Target: 8-oxo-dGTP diphosphatase from Paenibacillus

Target sequence: MEESIKLYTVCLIVNDSRILLLNRQHDDYKGFIAPGGRIEFPESPIECAIREVQEETGLLVRNLKFKGLAEYMNPDKERYMIFNYITHDFEGTLIEDGREGKPEWVRIADISDIDMQENFKRRIPLFFKEGTFETHMNRYQEGMKEEHVIKM

Starting minibinder sequence: SKEELLKALIKKFEELADFVKDNDLTKEEKFAIAEYVEDIYEKYKDQLGDEFTNARGLAVYNIMVGLQ

Co-folded model of the target and the binder:
């Protein structure tokens, strides 16, 4: 089986004590996720991050800071590379419901109370630290199941 | 100076998060400490910009979620 590579973005939008998440109500998966999605040819990662935020939340974001790469490999030889951004600079009004769920401002203090993918939950503090990070999760090899922070 | 104030407040946030990590606190006790961090943040946020906002976010996350 040949390796496939999939490129995604995630953008953490910070409004004071809150971050913007999408409350998914899809049959396949429920819970909160960050705005983002697959990079489309021929856009750059940052163009993707801006486009996905606008499509999923209605907001226009600016001053995105690159925070790093999250890498995930699965048993099917699929490599996911996620470009992670943070911004405090946004304008506009949230849509009521989008394709990826309802956009909601969630207090950082309340994150332990909501259903969220554990890999993303663990990355949240890395967005707030100075510098960039790289994380690596190898689910391709048996016994290699934990995400590692390999750069800070 | 602003730089000195920022460093002092970040250190205070780190000390509060460390206190929570080092003690077996209830959720209500953790929330009270997180609210204290937020009160400090609100007092100084207009002077200090995005680095302070991020430092507050990290502290509140570490207090309430407990991951590093």
């Amino acid at each position: 089986m040949e390796e496939s590579i999939k490129l995604y973005t995630v953008c953490l939008i910070v409004n004071d004590s809150r971050i913007l998440l999408l409350n998914r109500q899809h049959d396949d998966y429920k819970g909160f996720i960050a705005p983002g999605g697959r990079i489309e040819f021929p856009e750059s990662p940052i163009e993707c991050a801006i486009r996905e935020v606008q499509e999923e939340t209605g907001l226009l974001v600016r001053n995105l800071k690159f925070k790093g790469l999250a890498e995930y490999m699965n048993p099917d030889k699929e490599r996911y590379m996620i470009f992670n951004y943070i911004t405090h600079d946004f304008e506009g009004t949230l849509i009521e419901d989008g394709r990826e769920g309802k956009p909601e401002w969630v207090r950082i203090a309340d994150i332990s109370d909501i259903d969220m993918q554990e890999n993303f939950k663990r990355r949240i503090p890395l967005f707030f630290k100075e510098g960039t990070f790289e994380t690596h999760m190898n689910r391709y090899q048996e016994g290699m199941k934990e995400e590692h922070v390999i750069k800070m | 100076s602003k730089e000195e104030l920022l460093k002092a407040l970040i250190k205070k946030f780190e000390e509060l998060a460390d206190f929570v990590k080092d003690n077996d606190l209830t959720k209500e006790e953790k929330f009270a400490i997180a609210e204290y961090v937020e009160d400090i943040y609100e007092k100084y946020k207009d002077q200090l910009g995005d680095e302070f906002t991020n430092a507050r976010g990290l502290a509140v996350y570490n207090i309430m979620v407990g991951l590093q």

All structures and outcomes here came from computational prediction, and none was confirmed by experiment.

## Variant 1: Asn54Phe and Val65Ser

Both edits fell in the binder's third helix. Asn54 had hydrogen-bonded to target His88 and rested against Phe128, while Val65 had touched target Ile111.

The modelled interface deteriorated sharply, and the starting design remained the baseline, the best design so far. The variant could not be placed reliably on the target. Losing the hydrogen bond, adding a bulky ring or giving up a nonpolar contact could each have contributed.

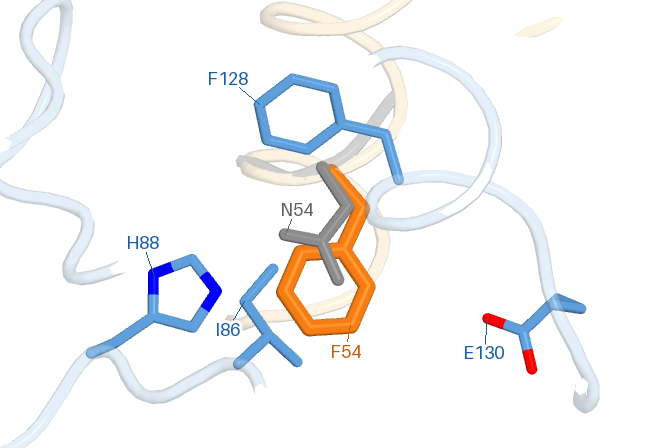
Asn54Phe laid onto the earlier pose near target His88 and Phe128, with the old side chain gray, the new one orange and target residues blue. Only one of the repeated predictions is pictured each time, with dashes for its possible hydrogen bonds; only those that persist from model to model count as bonds in the text.

## Variant 2: Asp50Ser

Binder Asp50, early in the third helix, had lain against the target's loop residue His88.

The edit was computed to be unfavorable and was dropped. Ser50 only grazed target Lys65 and no longer reached His88. The shorter, neutral side chain probably offered the histidine less surface and weaker polar attraction.

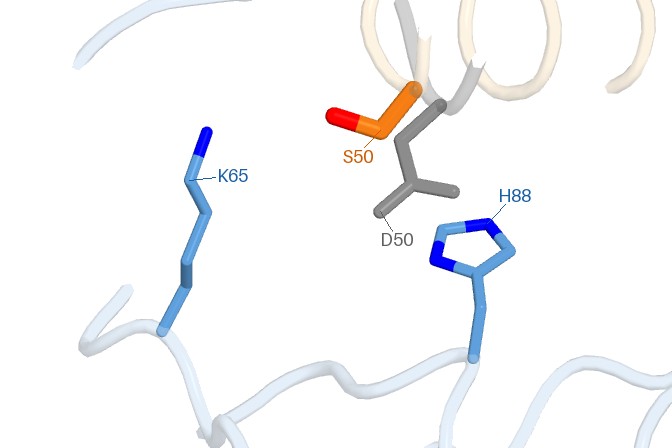
Asp50Ser with target Lys65 and His88.

## Variant 3: Tyr41Arg and Tyr61Phe

Tyr41, in the binder's second helix, had hydrogen-bonded to target Asp16. Tyr61, in the third, had nestled among target Ile111, Lys121, Ile124 and Pro125, with a hydrogen bond to the Lys121 backbone.

By the model, this variant was far less likely to bind, and neither edit was kept. No dependable pose emerged. Phenylalanine lacks the hydroxyl needed for the backbone bond, a plausible cost, but the arginine could also have been responsible.

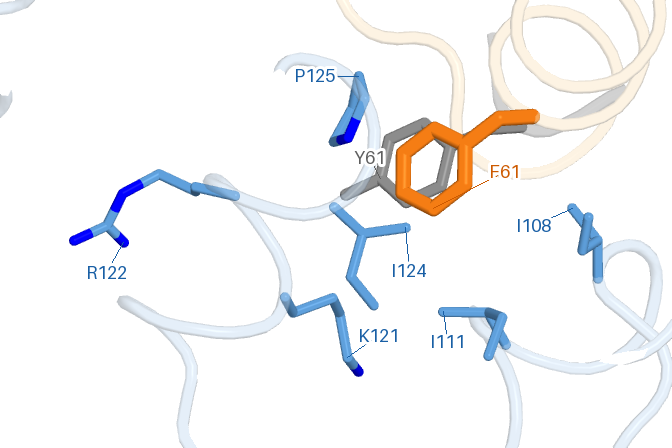
Tyr61Phe among target Ile108, Ile111, Lys121, Arg122, Ile124 and Pro125.

## Variant 4: Gly57Leu

Gly57, midway along the binder's third helix, had made only glancing contact with target Ile108 and Phe128.

The modelled interface improved, and this variant became the baseline. Leu57 settled against target Val14, Ser17, Ile108 and Phe128, and binder Tyr61 gained contact with Ile108. A moderate aliphatic side chain probably suited this mostly nonpolar hollow, and replacing flexible glycine may also have steadied the helix.

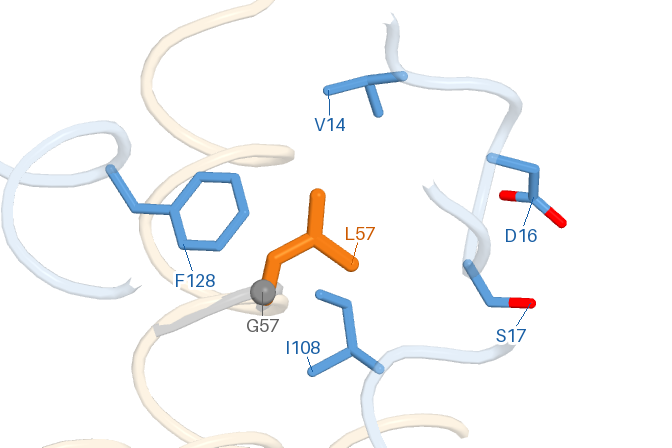
Gly57Leu with target Val14, Asp16, Ser17, Ile108 and Phe128.

## Variant 5: Tyr61Glu

In the baseline, binder Tyr61 lay against target Ile108, Ile111, Ile124 and Pro125 and hydrogen-bonded to the Lys121 backbone.

The variant was predicted to bind much more weakly, so tyrosine stayed. Its position on the target was left uncertain. Glutamate probably put a charge into a hydrophobic pocket, and it could neither match the ring's surface nor donate a hydrogen bond to a backbone carbonyl.

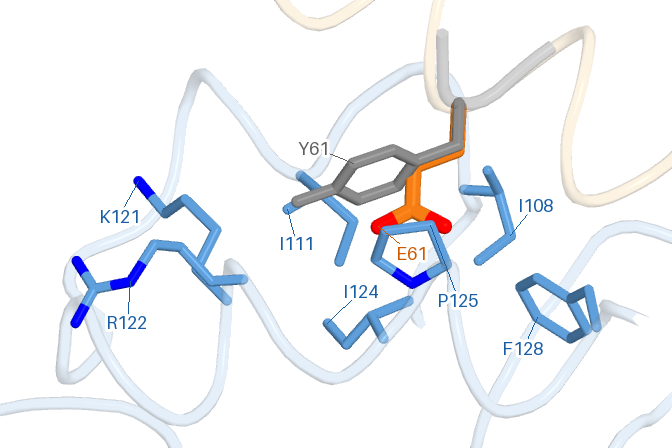
Tyr61Glu laid onto the earlier pose, near target Ile108, Ile111, Lys121, Ile124 and Pro125.

## Variant 6: Ala17Val and Glu51Gln

Binder Ala17, in the first helix, had no lasting contact with the target. Glu51, in the third, had touched target Glu130, bringing like charges together.

The pair was expected to help, and both edits entered the baseline. Gln51 still touched Glu130, while Val17 stayed clear of the target. Relief of charge repulsion was a likely explanation, although an effect of valine on the binder's fold could not be excluded.

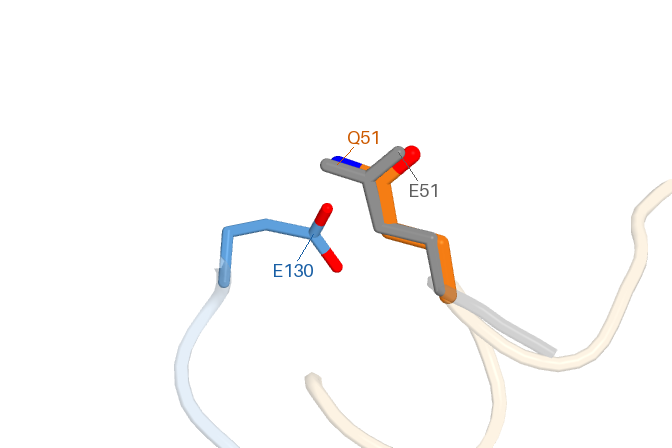
Glu51Gln beside target Glu130.

## Variant 7: Lys27Phe and Leu57Phe

Lys27, in the binder's second helix, had formed a salt bridge with target Asp113. Leu57 had occupied the hollow lined by target Val14, Ser17, Ile108 and Phe128.

Together the edits were computed to be highly unfavorable, and the baseline stood. The prediction gave no trustworthy arrangement of the complex. One edit removed a charge pair and the other may have overfilled the hollow, but this variant could not separate their effects.

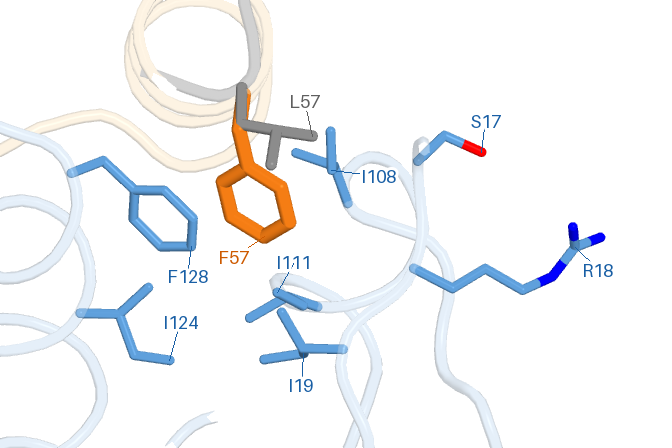
Leu57Phe near target Ser17, Arg18, Ile19, Ile108 and Phe128.

## Variant 8: Val20Ala

Val20, in the binder's first helix, had made no consistent contact with the target.

The modelled interface was essentially unchanged, and valine was retained. Ala20 was also out of contact, so the smaller side chain apparently altered little that the target encountered.

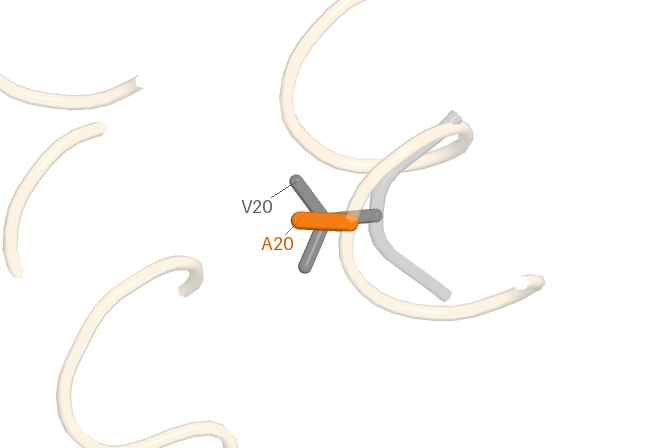
Val20Ala, with no target residue close enough to be drawn.

## Variant 9: Arg56Ile and Val60Phe

Both positions lay in the binder's third helix. Arg56 had formed a salt bridge with target Asp16, hydrogen-bonded to its backbone and leaned on Ser17. Val60 had touched target Ile108 and Ala109.

This variant was predicted to bind more weakly and was set aside. Ile56 made no stable contact, while Phe60 kept Ile108 and Ala109 and reached Ser17. Binder Tyr41 picked up a hydrogen bond to Asp16, and binder Glu42 was no longer near that like charge. Isoleucine may have been too short to reach the loop, or the ring too bulky for position 60.

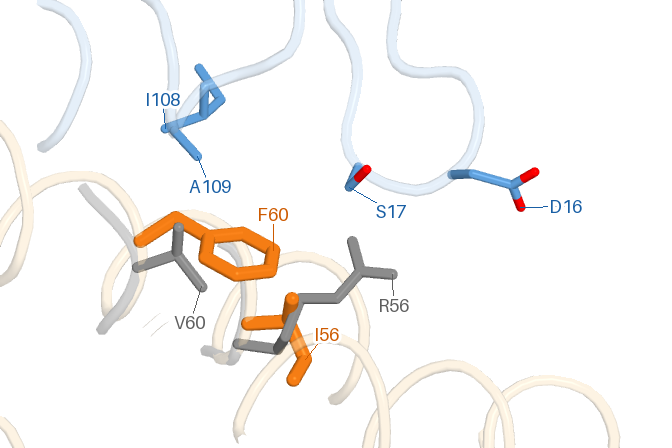
Arg56Ile and Val60Phe with target Asp16, Ser17, Ile108 and Ala109.

## Variant 10: Arg56Asn and Val60Tyr

These edits again replaced binder Arg56, which had engaged target Asp16 and Ser17, and Val60, which had rested on target Ile108 and Ala109.

The modelled interface deteriorated, so neither was carried forward. Asn56 hydrogen-bonded to Ser17, Tyr60 kept valine's partners, and binder Glu38, Tyr41 and Lys45 gained polar interactions with the same Asp16–Ser17 loop. However, binder Lys27 lost its salt bridge to Asp113, and Met64 left Ala109. The binder may have shifted to accommodate the ring, though the asparagine could not be ruled out as the cause.

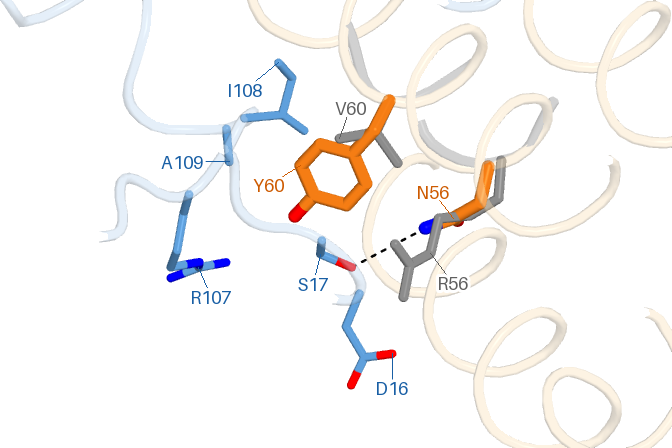
Arg56Asn and Val60Tyr with target Asp16, Ser17, Arg107, Ile108 and Ala109.

## Variant 11: Val37Ala

Binder Val37 sat in the second helix without a steady partner on the target.

By the model, binding was about as likely as before, and the baseline was kept. Ala37 found no partner either, suggesting that this side chain mattered little to the interface.

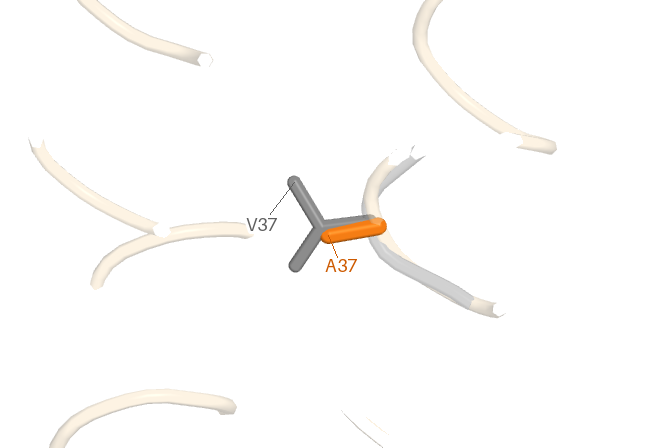
Val37Ala, with no target residue near enough to show.

## Variant 12: Arg56Met

Binder Arg56 had held target Asp16 through a salt bridge and a backbone hydrogen bond, and had also touched Ser17.

The variant was predicted to bind much more tightly and became the new baseline. Met56 kept only the Ser17 contact. In the binder's second helix, Phe31 gained contact with target Ala109, Glu38 formed a salt bridge with Arg107, and Tyr41 hydrogen-bonded to Asp16. Binder Val65 lost touch with Ile111.

A long, flexible, uncharged side chain may have covered Ser17 while letting the second helix settle closer. The result also suggested that losing arginine's salt bridge was not in itself what hurt variants 9 and 10.

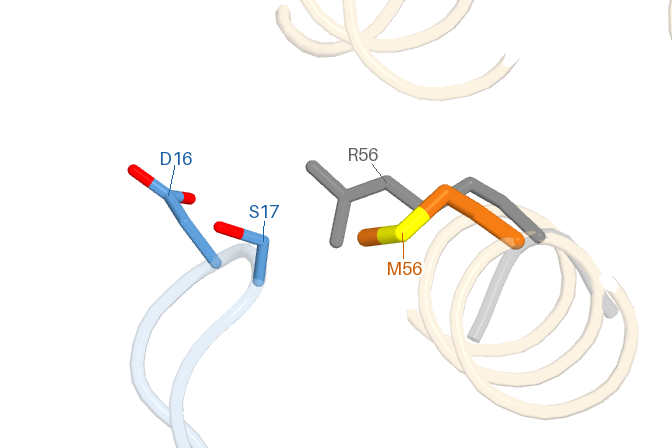
Arg56Met beside target Asp16 and Ser17.

## Variant 13: Asn54Asp and Leu57Ala

Binder Asn54 had hydrogen-bonded to target His88 and touched Phe128. Leu57 had contacted target Val14, Ser17, Ile108 and Phe128.

The pair was computed to be roughly neutral and was not adopted. Asp54 preserved asparagine's interactions, whereas Ala57 reached only Phe128. Binder Tyr61 gained packing against Lys121, and Leu58 lost it against Phe128. The contacts did not explain why shrinking leucine cost so little. Aspartate may have compensated, or alanine may have supplied much of leucine's advantage over glycine.

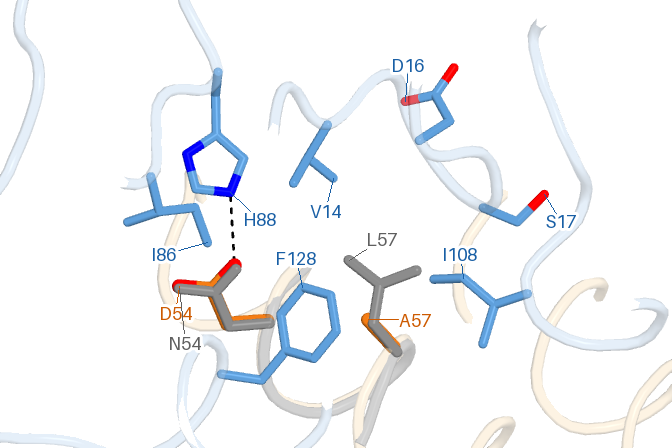
Asn54Asp and Leu57Ala with target Val14, Ser17, His88, Ile108 and Phe128.

## Variant 14: Val65Ala

Val65, near the end of the binder's third helix, now rested against target Ser112.

The edit was expected neither to help nor to hurt, and valine stayed. Ala65 still touched Ser112, so a methyl group appeared sufficient at this edge of the interface.

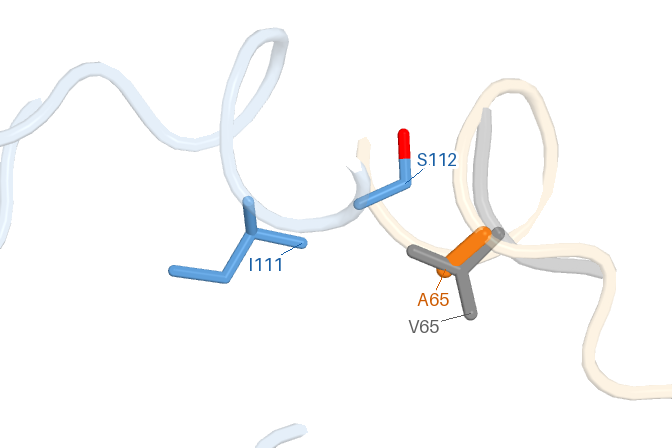
Val65Ala with target Ile111 and Ser112.

## Variant 15: Leu57Phe

This time the edit came alone, replacing the binder leucine that sat among target Val14, Ser17, Ile108 and Phe128.

The modelled interface deteriorated greatly, and Leu57 was retained. Phe57 kept those neighbors and also reached Asp16, Arg18 and Ile19, but binder Tyr41 and Thr53 lost their respective hydrogen bond and packing with Asp16. The rigid ring probably crowded the hollow and disturbed the adjoining loop, so its extra contacts did not mean a better fit. This edit may have been enough to account for variant 7.

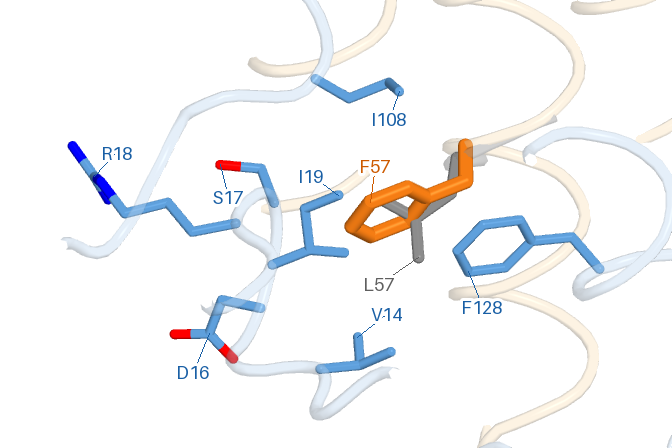
Leu57Phe among target Val14, Asp16, Ser17, Arg18, Ile19, Ile108 and Phe128.

## Variant 16: Val60Ile

Binder Val60 had lain against the target's helical residues Ile108 and Ala109.

Predicted binding stayed about level, leaving the baseline in place. Ile60 touched the same residues, while binder Glu38 traded its salt bridge with target Arg107 for a hydrogen bond to Ser17. The site seemed to accept a slightly larger branched side chain without benefiting from it.

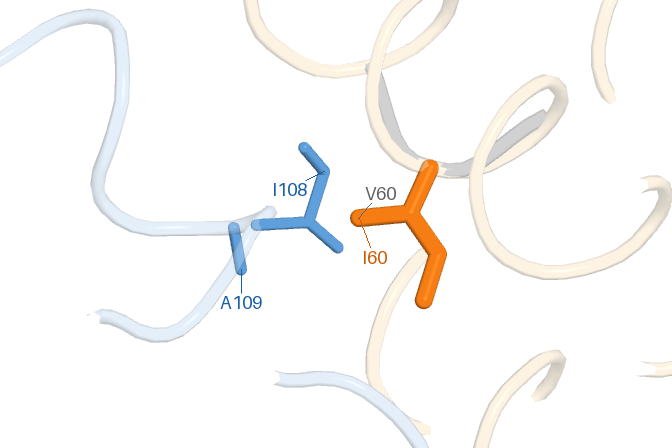
Val60Ile against target Ile108 and Ala109.

## Variant 17: Val37Ala

This edit was repeated on the baseline containing Met56, where binder Val37 still had no regular contact with the target.

The modelled interface again held steady, and the edit was not kept. Ala37 remained out of contact, even with the second helix more engaged.

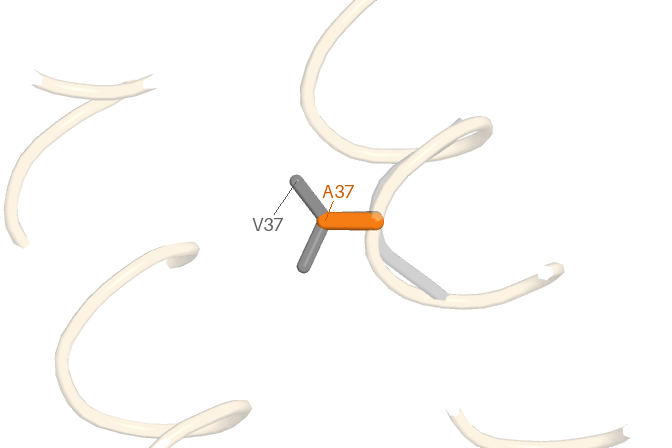
Val37Ala, with no target residue within drawing range.

## What the target wants from a binder

The best design was variant 12, which carried Ala17Val, Glu51Gln, Arg56Met and Gly57Leu. It was predicted to bind much more tightly than the starting design, with a confidently modelled interface.

Final sequence: SKEELLKALIKKFEELVDFVKDNDLTKEEKFAIAEYVEDIYEKYKDQLGDQFTNAMLLAVYNIMVGLQ

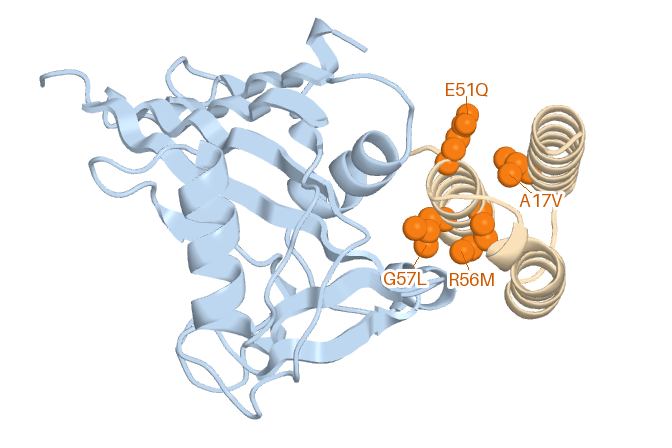
The final complex, with the target pale blue, the binder pale orange and side chains that differ from the start as orange spheres.

The predictions favored a third helix that fitted the target's nonpolar patch without crowding it. Binder position 61 did best with tyrosine, which packed among Ile108, Ile111, Ile124 and Pro125 and bonded to the Lys121 backbone. Position 57 suited leucine, with alanine tolerated alongside Asp54. Position 60 accepted valine or isoleucine against Ile108 and Ala109. At position 56, methionine beside target Ser17 was strongly favored over arginine, despite the lost salt bridge.

Around this core, the predictions favored aspartate over serine at binder position 50 and were consistent with asparagine or aspartate at 54, both positions facing target His88. Neutral Gln51 near target Glu130 was favored, though only tested together with Val17. The second helix added Lys27 against Asp113, Phe31 and Glu38 against Arg107, and Tyr41 and Lys45 against Asp16, but none of these was tested alone. Binder positions 20, 37 and 65 tolerated alanine.

The clearest things to avoid, by the model, were phenylalanine at binder position 57 and glutamate at 61. Aromatic rings at 54 and 60 and loss of the Tyr61 hydroxyl were also suspect, although each appeared only in combination with another edit.